Designing a nanobody against a Corynebacterium DUF3806 domain-containing protein

The target, a DUF3806 domain-containing protein from Corynebacterium: MENSDAPRILALADDEREWLAARLTAAAKAGLLADQEALIDSFDGSRDDWHARPLGERGSAAMLVNIYGAAFGQLLSEEFDLEWCVVEREGTDQIGLYGAAGRLVFFPLQTVAQRWEDPAQRSLADLLAQARESLRAVQGEG

The starting nanobody, numbered sequentially like the target: QVQLVETGGGLVQPGGSLRLSCTASGFKVSHHSMTWYRQAPGKQRELVAVIDSLGVDINYTDSVRGRFTISRDNTKNMVYLQMNSLKPEDTAVYYCNVGRGDSWGQGTQVTVSS

Co-folded model of the target and the binder:
């Protein structure tokens, strides 16, 4: 328990790197990496549109949500000097962001996916503000 | 104010092609999923095609898959429906819509008849 409380940080394998790169490429082509307001407005509009359609008229949102999650993560990674990695914890591996010498681990894909399904339909802007507040608090403990 | 204007319908023979256009104003098509619907006389309006905000996830109703192609031009704020290999059962008024509104244009009539 003592030495296993901290997650293991691993490099992305080749297939994980390619998967992430494809999502980031799509985000860049859509202008989501250079324009925070475009990222927010595109996410909010797309999420609201998708949920407004009747269930029988919805397609899968999985790839779209992952592109937004990758863009969200990339924006924060550049702002807070975090690195993309695989976080291994209790037999599960997840793509995430790592910084502050292991004191900071963040999962942008899961975080954005949860916001996509938020019944209160809160804006991505609020999620970004919350994430920034949390990240600043951890880095300031230094 | 959201406005949607459909154009490009007409009378064609079976096997023919048409390209429908949807001009949007009052919102940016790049921030939304855009849809084409159609309504034949005496029937409920049905979904034809959906394109997401990023152009990554595109879906079609089964009866048009492989024959119709939805696309968008964000610079012109327009959405298109290319219809190939048209059949008499494609005869309908075609409408575009943004996924949240009840704002409908006049639609554009497509008639496929020999």
């Amino acid at each position: 328990m003592e030495n296993s409380d901290a997650p293991r940080i691993l490099a992305l394998a080749d297939d994980e790197r390619e998967w992430l790169a494809a999502r980031l490429t799509a985000a860049a082509k859509a202008g989501l990496l250079a324009d925070q307001e475009a990222l927010i407005d595109s996410f909010d509009g797309s999420r609201d549109d998708w949920h407004a359609r009747p269930l029988g008229e919805r397609g899968s949102a999985a790839m779209l949500v992952n592109i937004y999650g990758a863009a969200f993560g990339q924006l924060l990674s550049e702002e807070f000097d975090l690195e993309w990695c695989v976080v291994e914890r209790e037999g599960t591996d997840q793509i995430g962001l790592y910084g502050a010498a292991g004191r900071l681990v963040f999962f942008p894909l899961q975080t954005v996916a949860q916001r996509w399904e938020d019944p209160a339909q809160r804006s991505l802007a609020d999620l970004l503000a919350q994430a920034r507040e949390s990240l600043r608090a951890v880095q300031g403990e230094g | 104010q959201v406005q949607l204007v459909e154009t490009g319908g007409g009378l064609v023979q079976p096997g023919g092609s048409l390209r429908l256009s949807c001009t949007a104003s009052g919102f940016k098509v790049s921030h939304h999923s855009m849809t084409w619907y159609r309504q034949a006389p005496g029937k409920q309006r049905e979904l034809v095609a959906v394109i997401d905000s990023l152009g990554v996830d595109i879906n079609y109703t089964d009866s048009v898959r492989g024959r119709f192609t939805i696309s968008r031009d964000n610079t012109k704020n327009m959405v298109y429906l290319q219809m190939n290999s048209l059949k008499p059962e494609d005869t309908a008024v075609y409408y575009c819509n943004v996924g949240r509104g009840d704002s409908w244009g006049q639609g554009t009539q497509v008639t496929v008849s020999s």

All structures here are modeled, and the effects on binding are estimates that no experiment has checked.

1. The starting nanobody is our template, and we try tyrosine in place of Asp52 with asparagine in place of Gly99. The variant is predicted to bind more weakly. In the template, Asp52 of CDR2 rests against the target's Leu64, while Gly99 of CDR3 grazes target Asp49 and Ala52. Larger side chains may crowd these spots, but the variant cannot be placed reliably, and neither mutation can be singled out.

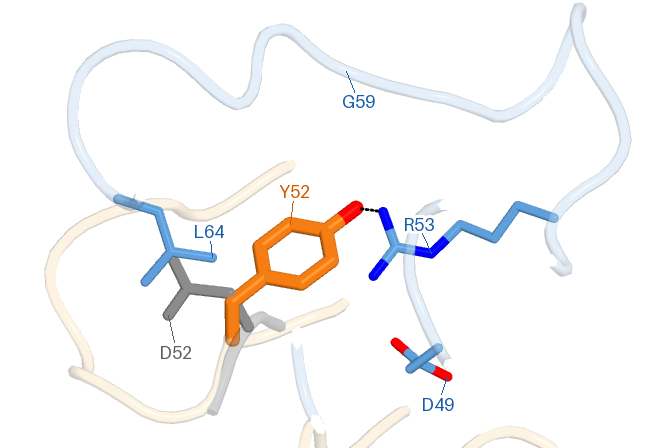
Tyrosine (orange) in place of Asp52 (gray), with target Asp49, Arg53, Gly59 and Leu64 (blue). These views use one predicted model apiece and draw its polar contacts as dashes; the text counts only contacts that most of the models share.

2. With leucine in place of His31, in CDR1, we expect a weaker binder. The histidine lies against the target's Asp41 and Ser42. The leucine variant has no dependable binding geometry, so contacts leave this result unexplained.

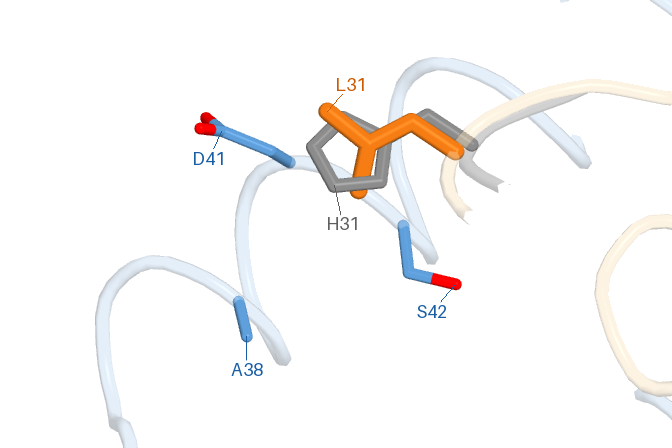
Leucine in place of His31, with target Ala38, Asp41 and Ser42.

3. Next door, asparagine in place of His32 gives a nanobody predicted to bind more weakly. His32 both touches and hydrogen-bonds to the target's Asp49. Asparagine can also donate hydrogen bonds but may be too short here, although the modeled complex is too uncertain to show it.

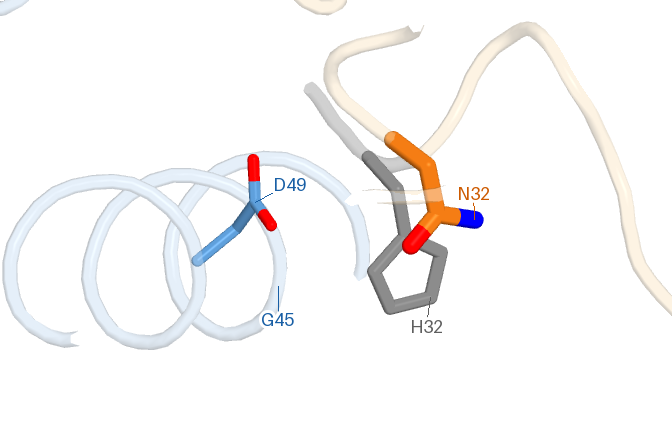
Asparagine in place of His32, with target Gly45 and Asp49.

4. This trial combines tyrosine in place of His31, proline in place of Ser53 and lysine in place of Arg100. The design is predicted to bind more tightly and becomes the template. Tyr31 keeps the contacts with target Asp41 and Ser42 and adds Ala38. In CDR2, Pro53 gives up serine's hydrogen bonds to target Ser46 and Tyr68 and simply leans on Ser46. In CDR3, a salt bridge to target Asp48 gives way to contact with target Ala52. Binder residues Ser33, Leu54 and Val56 also gain packing, so a closer fit may outweigh the lost polar bonds, but the credit belongs to the combination.

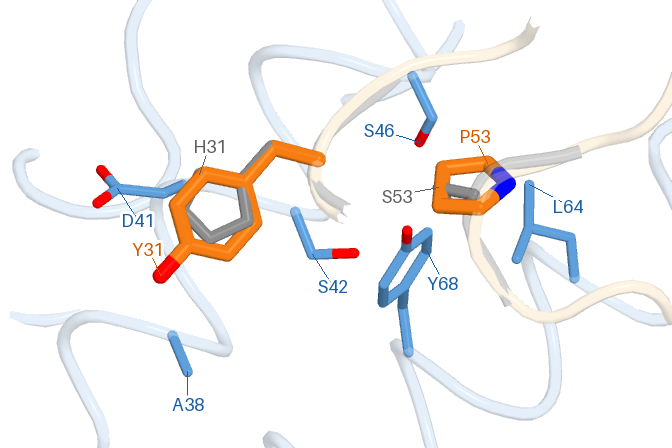
Tyrosine in place of His31 and proline in place of Ser53, with target Ala38, Asp41, Ser42, Ser46 and Tyr68.

5. Now we put lysine in place of Ser30, in CDR1, and serine in place of Gly55, in CDR2. This is expected to be a much stronger binder, and both mutations carry forward. Neither position touches the target consistently, before or after, and the binder's Leu54 even loses contact with target Ala30. The contacts do not account for the gain; loop shape or overall charge might.

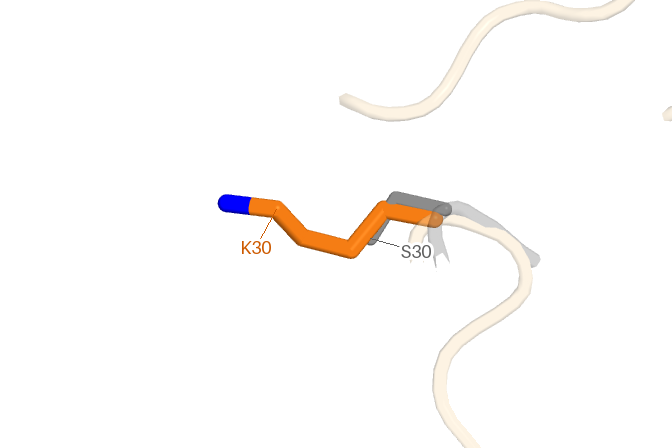
Lysine in place of Ser30, with no target residue near enough to draw.

6. With phenylalanine in place of Leu54, the nanobody is predicted to bind much more weakly. This CDR2 leucine sits on a hydrophobic patch formed by the target's Leu32, Leu64, Ile67 and Tyr68. The ring keeps those partners and adds Ala30, but the binder's Val56 loses target Met63 and Ile67. The extra bulk may come at a neighbor's expense.

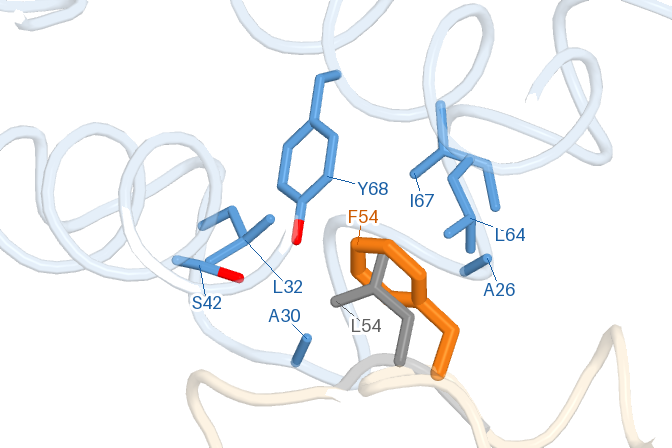
Phenylalanine in place of Leu54, with target Ala30, Leu32, Leu64, Ile67 and Tyr68.

7. Phenylalanine in place of Val29, in CDR1, is expected to make a much stronger binder, which becomes the template. Neither side chain makes lasting contact with the target. Elsewhere, the binder's Leu54 trades target Leu32 and Tyr68 for Ala30, and binder Ser33 loses its packing against target Asp49. The benefit is presumably indirect, perhaps because the ring fills space beneath CDR1 and steadies the loop.

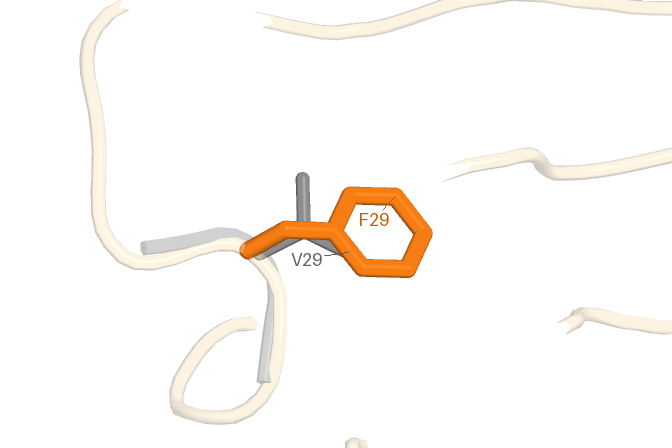
Phenylalanine in place of Val29, with no target residue near enough to draw.

8. We pair asparagine in place of Tyr31 with glutamate in place of Asp57. Predicted binding is about the same, so the template stays. Asn31 loses target Ala38 but keeps a backbone-to-backbone hydrogen bond with target Ser46. In CDR2, Asp57 hydrogen-bonds to the target backbone at Ala62, Met63 and Leu64, the start of a helix, where exposed amide groups suit a carboxylate. Glutamate retains the bonds to Ala62 and Met63, which may be enough.

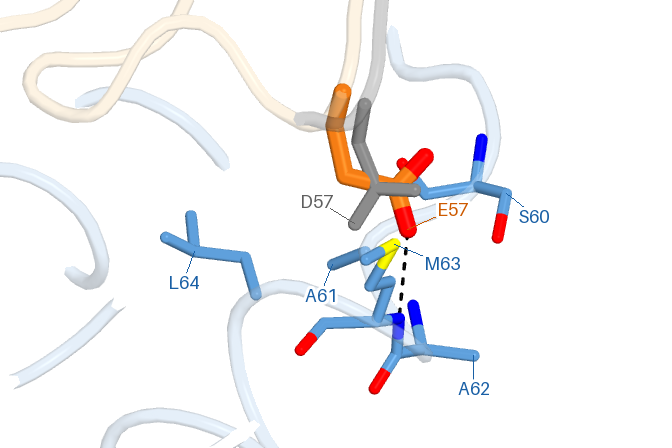
Glutamate in place of Asp57, with target Ser60 through Leu64.

9. Valine in place of Asp52, together with phenylalanine in place of Lys100, gives a design predicted to bind far more weakly. In the template, Asp52 contacts target Leu64 and Lys100 only brushes target Ala52. The variant yields no trustworthy arrangement on the target. Asp52 is also replaced in trial 1, which hints that it matters, but neither trial isolates it.

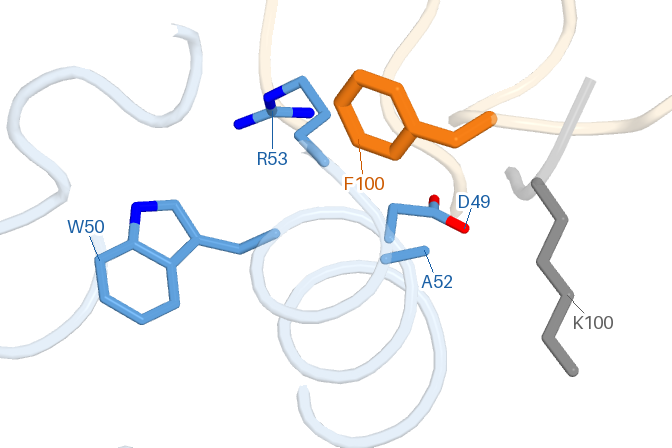
Phenylalanine in place of Lys100, overlaid on the template's pose, with target Asp49, Trp50, Ala52 and Arg53.

10. With isoleucine in place of Phe29, we expect a weaker binder. Position 29 still has no regular partner on the target, but the binder's Tyr31 loses target Ala38. Since both valine and isoleucine trail phenylalanine, a large ring may support the loop better than a branched aliphatic side chain.

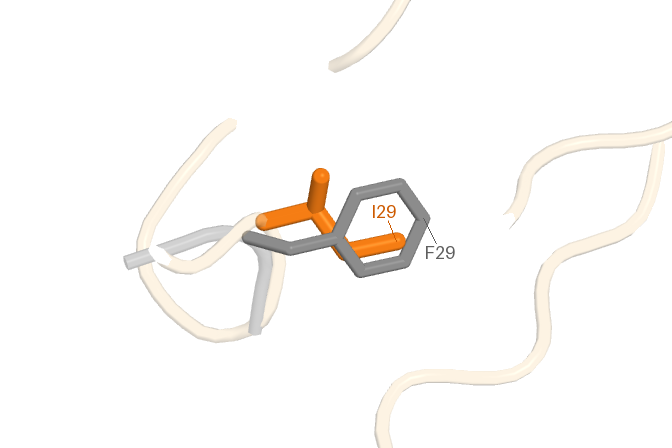
Isoleucine in place of Phe29, with no target residue near enough to draw.

11. Asparagine in place of His32 returns, now on the current template, and the variant is predicted to bind much more weakly. Here His32 lies against the target's Gly45 and Asp49 and hydrogen-bonds to the latter. Again the variant cannot be positioned with confidence, suggesting that an amide does not reproduce the ring's mix of packing and hydrogen bonding.

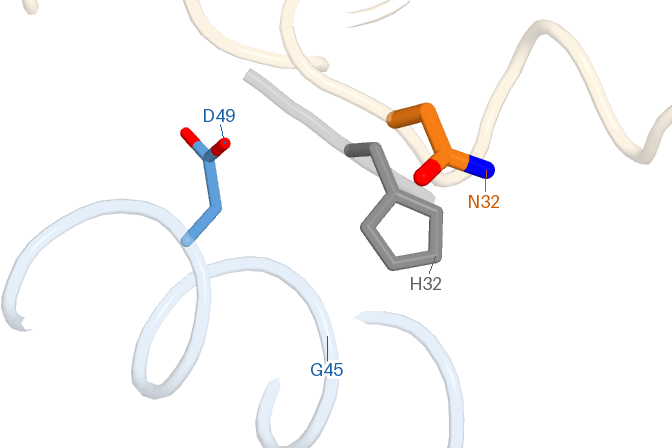
Asparagine in place of His32, beside target Gly45 and Asp49.

12. In CDR2, we put tyrosine in place of Val50 and tryptophan in place of Val56. The result is expected to be a far weaker binder. Tyr50 stays against target Arg53 and adds a hydrogen bond to the backbone of target Gly59. Trp56 keeps target Met63 and Ile67 but exchanges Leu64 for Ala26. Meanwhile, the binder's Tyr31 loses its backbone bond to target Ser46, and His32 leaves target Gly45. The larger residues may be levering CDR1 out of position.

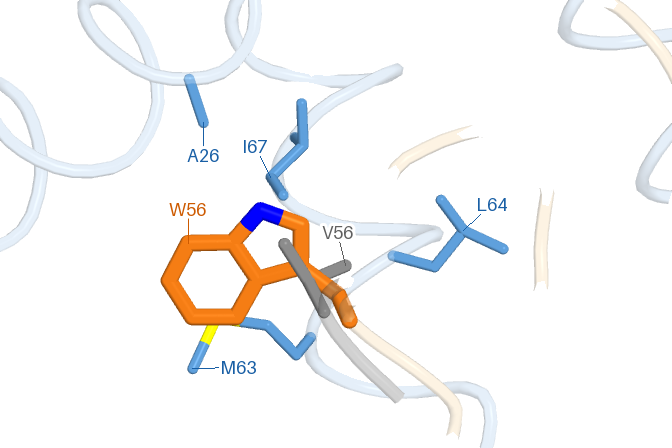
Tryptophan in place of Val56, with target Ala26, Met63, Leu64 and Ile67.

13. A design with leucine in place of Asp57 and methionine in place of Lys100 is predicted to bind much more weakly. Leu57 touches target Ala61 and Leu64, but its side chain cannot hydrogen-bond to the start of the helix. Met100 settles against target Ala52, while CDR1 again loses its links to target Gly45 and Ser46. The missing carboxylate is the likelier cause, though the mutations are not tested apart.

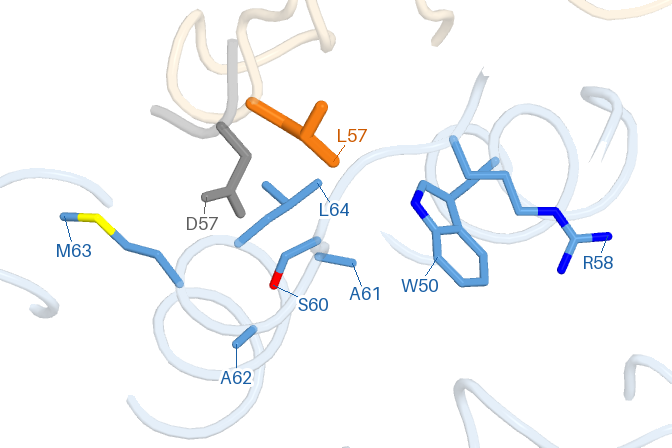
Leucine in place of Asp57, with target Ser60 through Leu64.

14. Proline in place of Ser33 is expected to make a far weaker binder. This CDR1 serine uses its backbone to hydrogen-bond to the target's Asp49. Proline has no amide hydrogen and restricts backbone shape, so it plausibly breaks that bond, although there is no reliable complex to inspect.

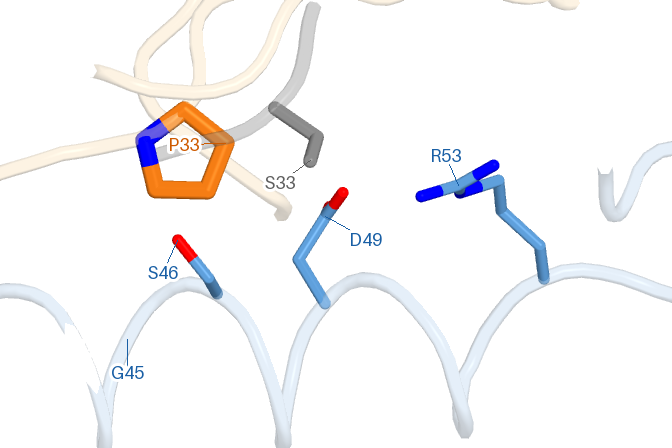
Proline in place of Ser33, with target Gly45, Ser46, Asp49 and Arg53.

15. We try methionine in place of Leu54 with serine in place of Gly99, and the nanobody is predicted to bind more weakly. Met54 keeps target Ala30, Leu64 and Ile67 and adds Leu32 and Tyr68. Ser99 meets target Asp49 and hydrogen-bonds to target Arg53, whereas glycine hardly reaches the surface. These added contacts do not explain the decline.

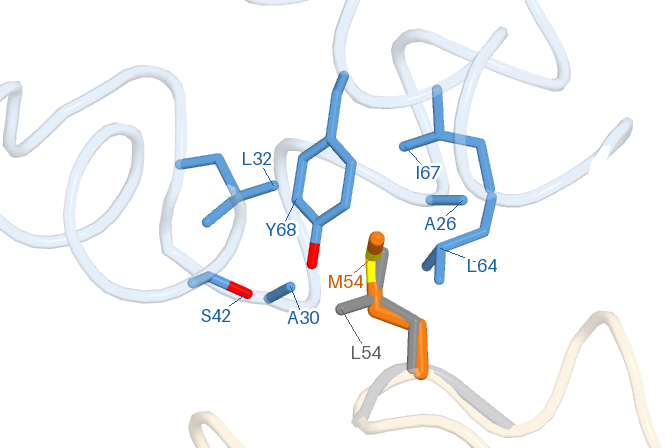
Methionine in place of Leu54, with target Ala30, Leu32, Leu64, Ile67 and Tyr68.

16. With alanine in place of Tyr31, the design is predicted to bind about as tightly, and the template is unchanged. Ala31 loses target Ala38 and Ser42 but keeps Asp41 and the backbone bond to Ser46. The binder's Lys28 gains a salt bridge to target Asp41, which may compensate. The tyrosine ring appears dispensable.

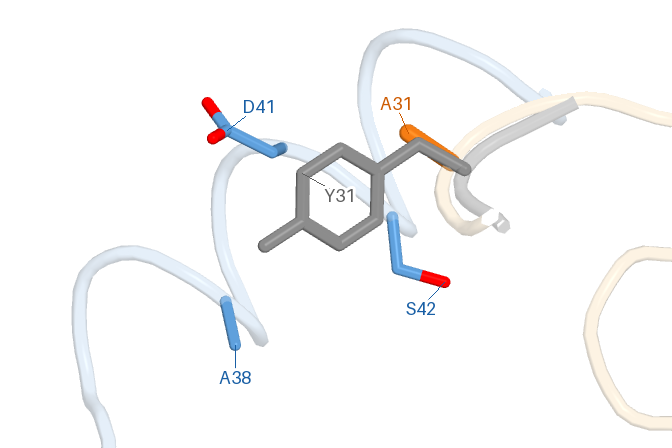
Alanine in place of Tyr31, with target Ala38, Asp41 and Ser42.

17. This trial puts histidine in place of Tyr31, histidine in place of Ser33 and glycine in place of Pro53. We expect a much weaker binder. His31 loses target Ala38, while His33 adds hydrogen bonds to target Ser46 and Arg53 and reaches Trp50. Gly53, however, drops proline's contact with target Ser46, binder Leu54 leaves target Ala30 and Ile67, and binder His32 leaves target Gly45. Bulk at position 33 or a looser CDR2 could be responsible.

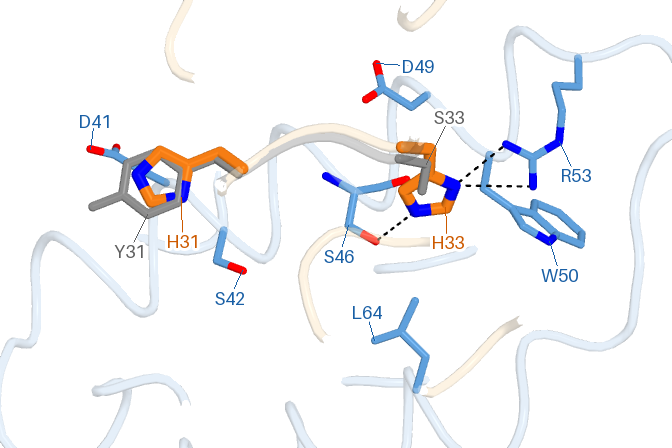
Histidines in place of Tyr31 and Ser33, with target Asp41, Ser42, Ser46, Asp49, Trp50 and Arg53.

The best design is the template from trial 7, predicted to bind far more tightly than the start. It carries Phe29, Lys30, Tyr31, Pro53, Ser55 and Lys100: QVQLVETGGGLVQPGGSLRLSCTASGFKFKYHSMTWYRQAPGKQRELVAVIDPLSVDINYTDSVRGRFTISRDNTKNMVYLQMNSLKPEDTAVYYCNVGKGDSWGQGTQVTVSS

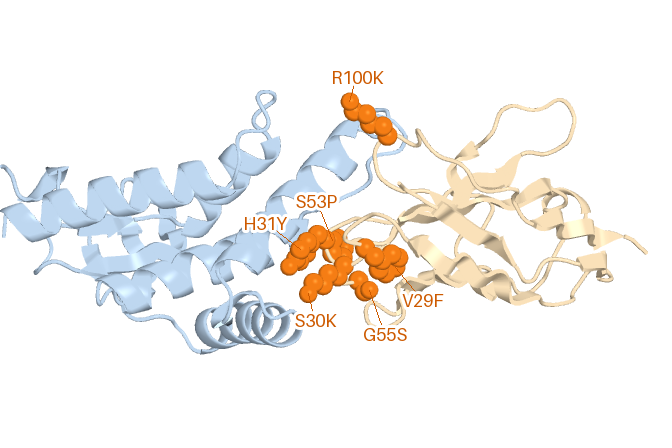
The final complex, with the target pale blue, the binder pale orange and side chains that differ from the start as orange spheres.

So what does this target want? The predictions favor an interface carried by CDR1 and CDR2. In CDR1, that means histidine at 32 and a small residue at 33 with its backbone amide free, both engaging target Asp49. In CDR2, it means a carboxylate at 57 for the target backbone at Ala62 to Leu64, and moderately sized hydrophobic residues, Leu54 and Val56, for the patch around target Leu64 and Ile67. Asp52 and Pro53 look worth keeping, though neither is tested alone.

Away from direct contact, the predictions favor phenylalanine at binder position 29 and the pairing of Lys30 with Ser55. Position 31 accepts tyrosine, alanine and apparently asparagine, although leucine fares worse than the original histidine. The predictions disfavor asparagine at 32, proline at 33, phenylalanine at 54, and combinations that remove the carboxylate at 57 or put large aromatics at 50 and 56. Above all, they favor preserving the fit of both loops over adding contacts at any one position.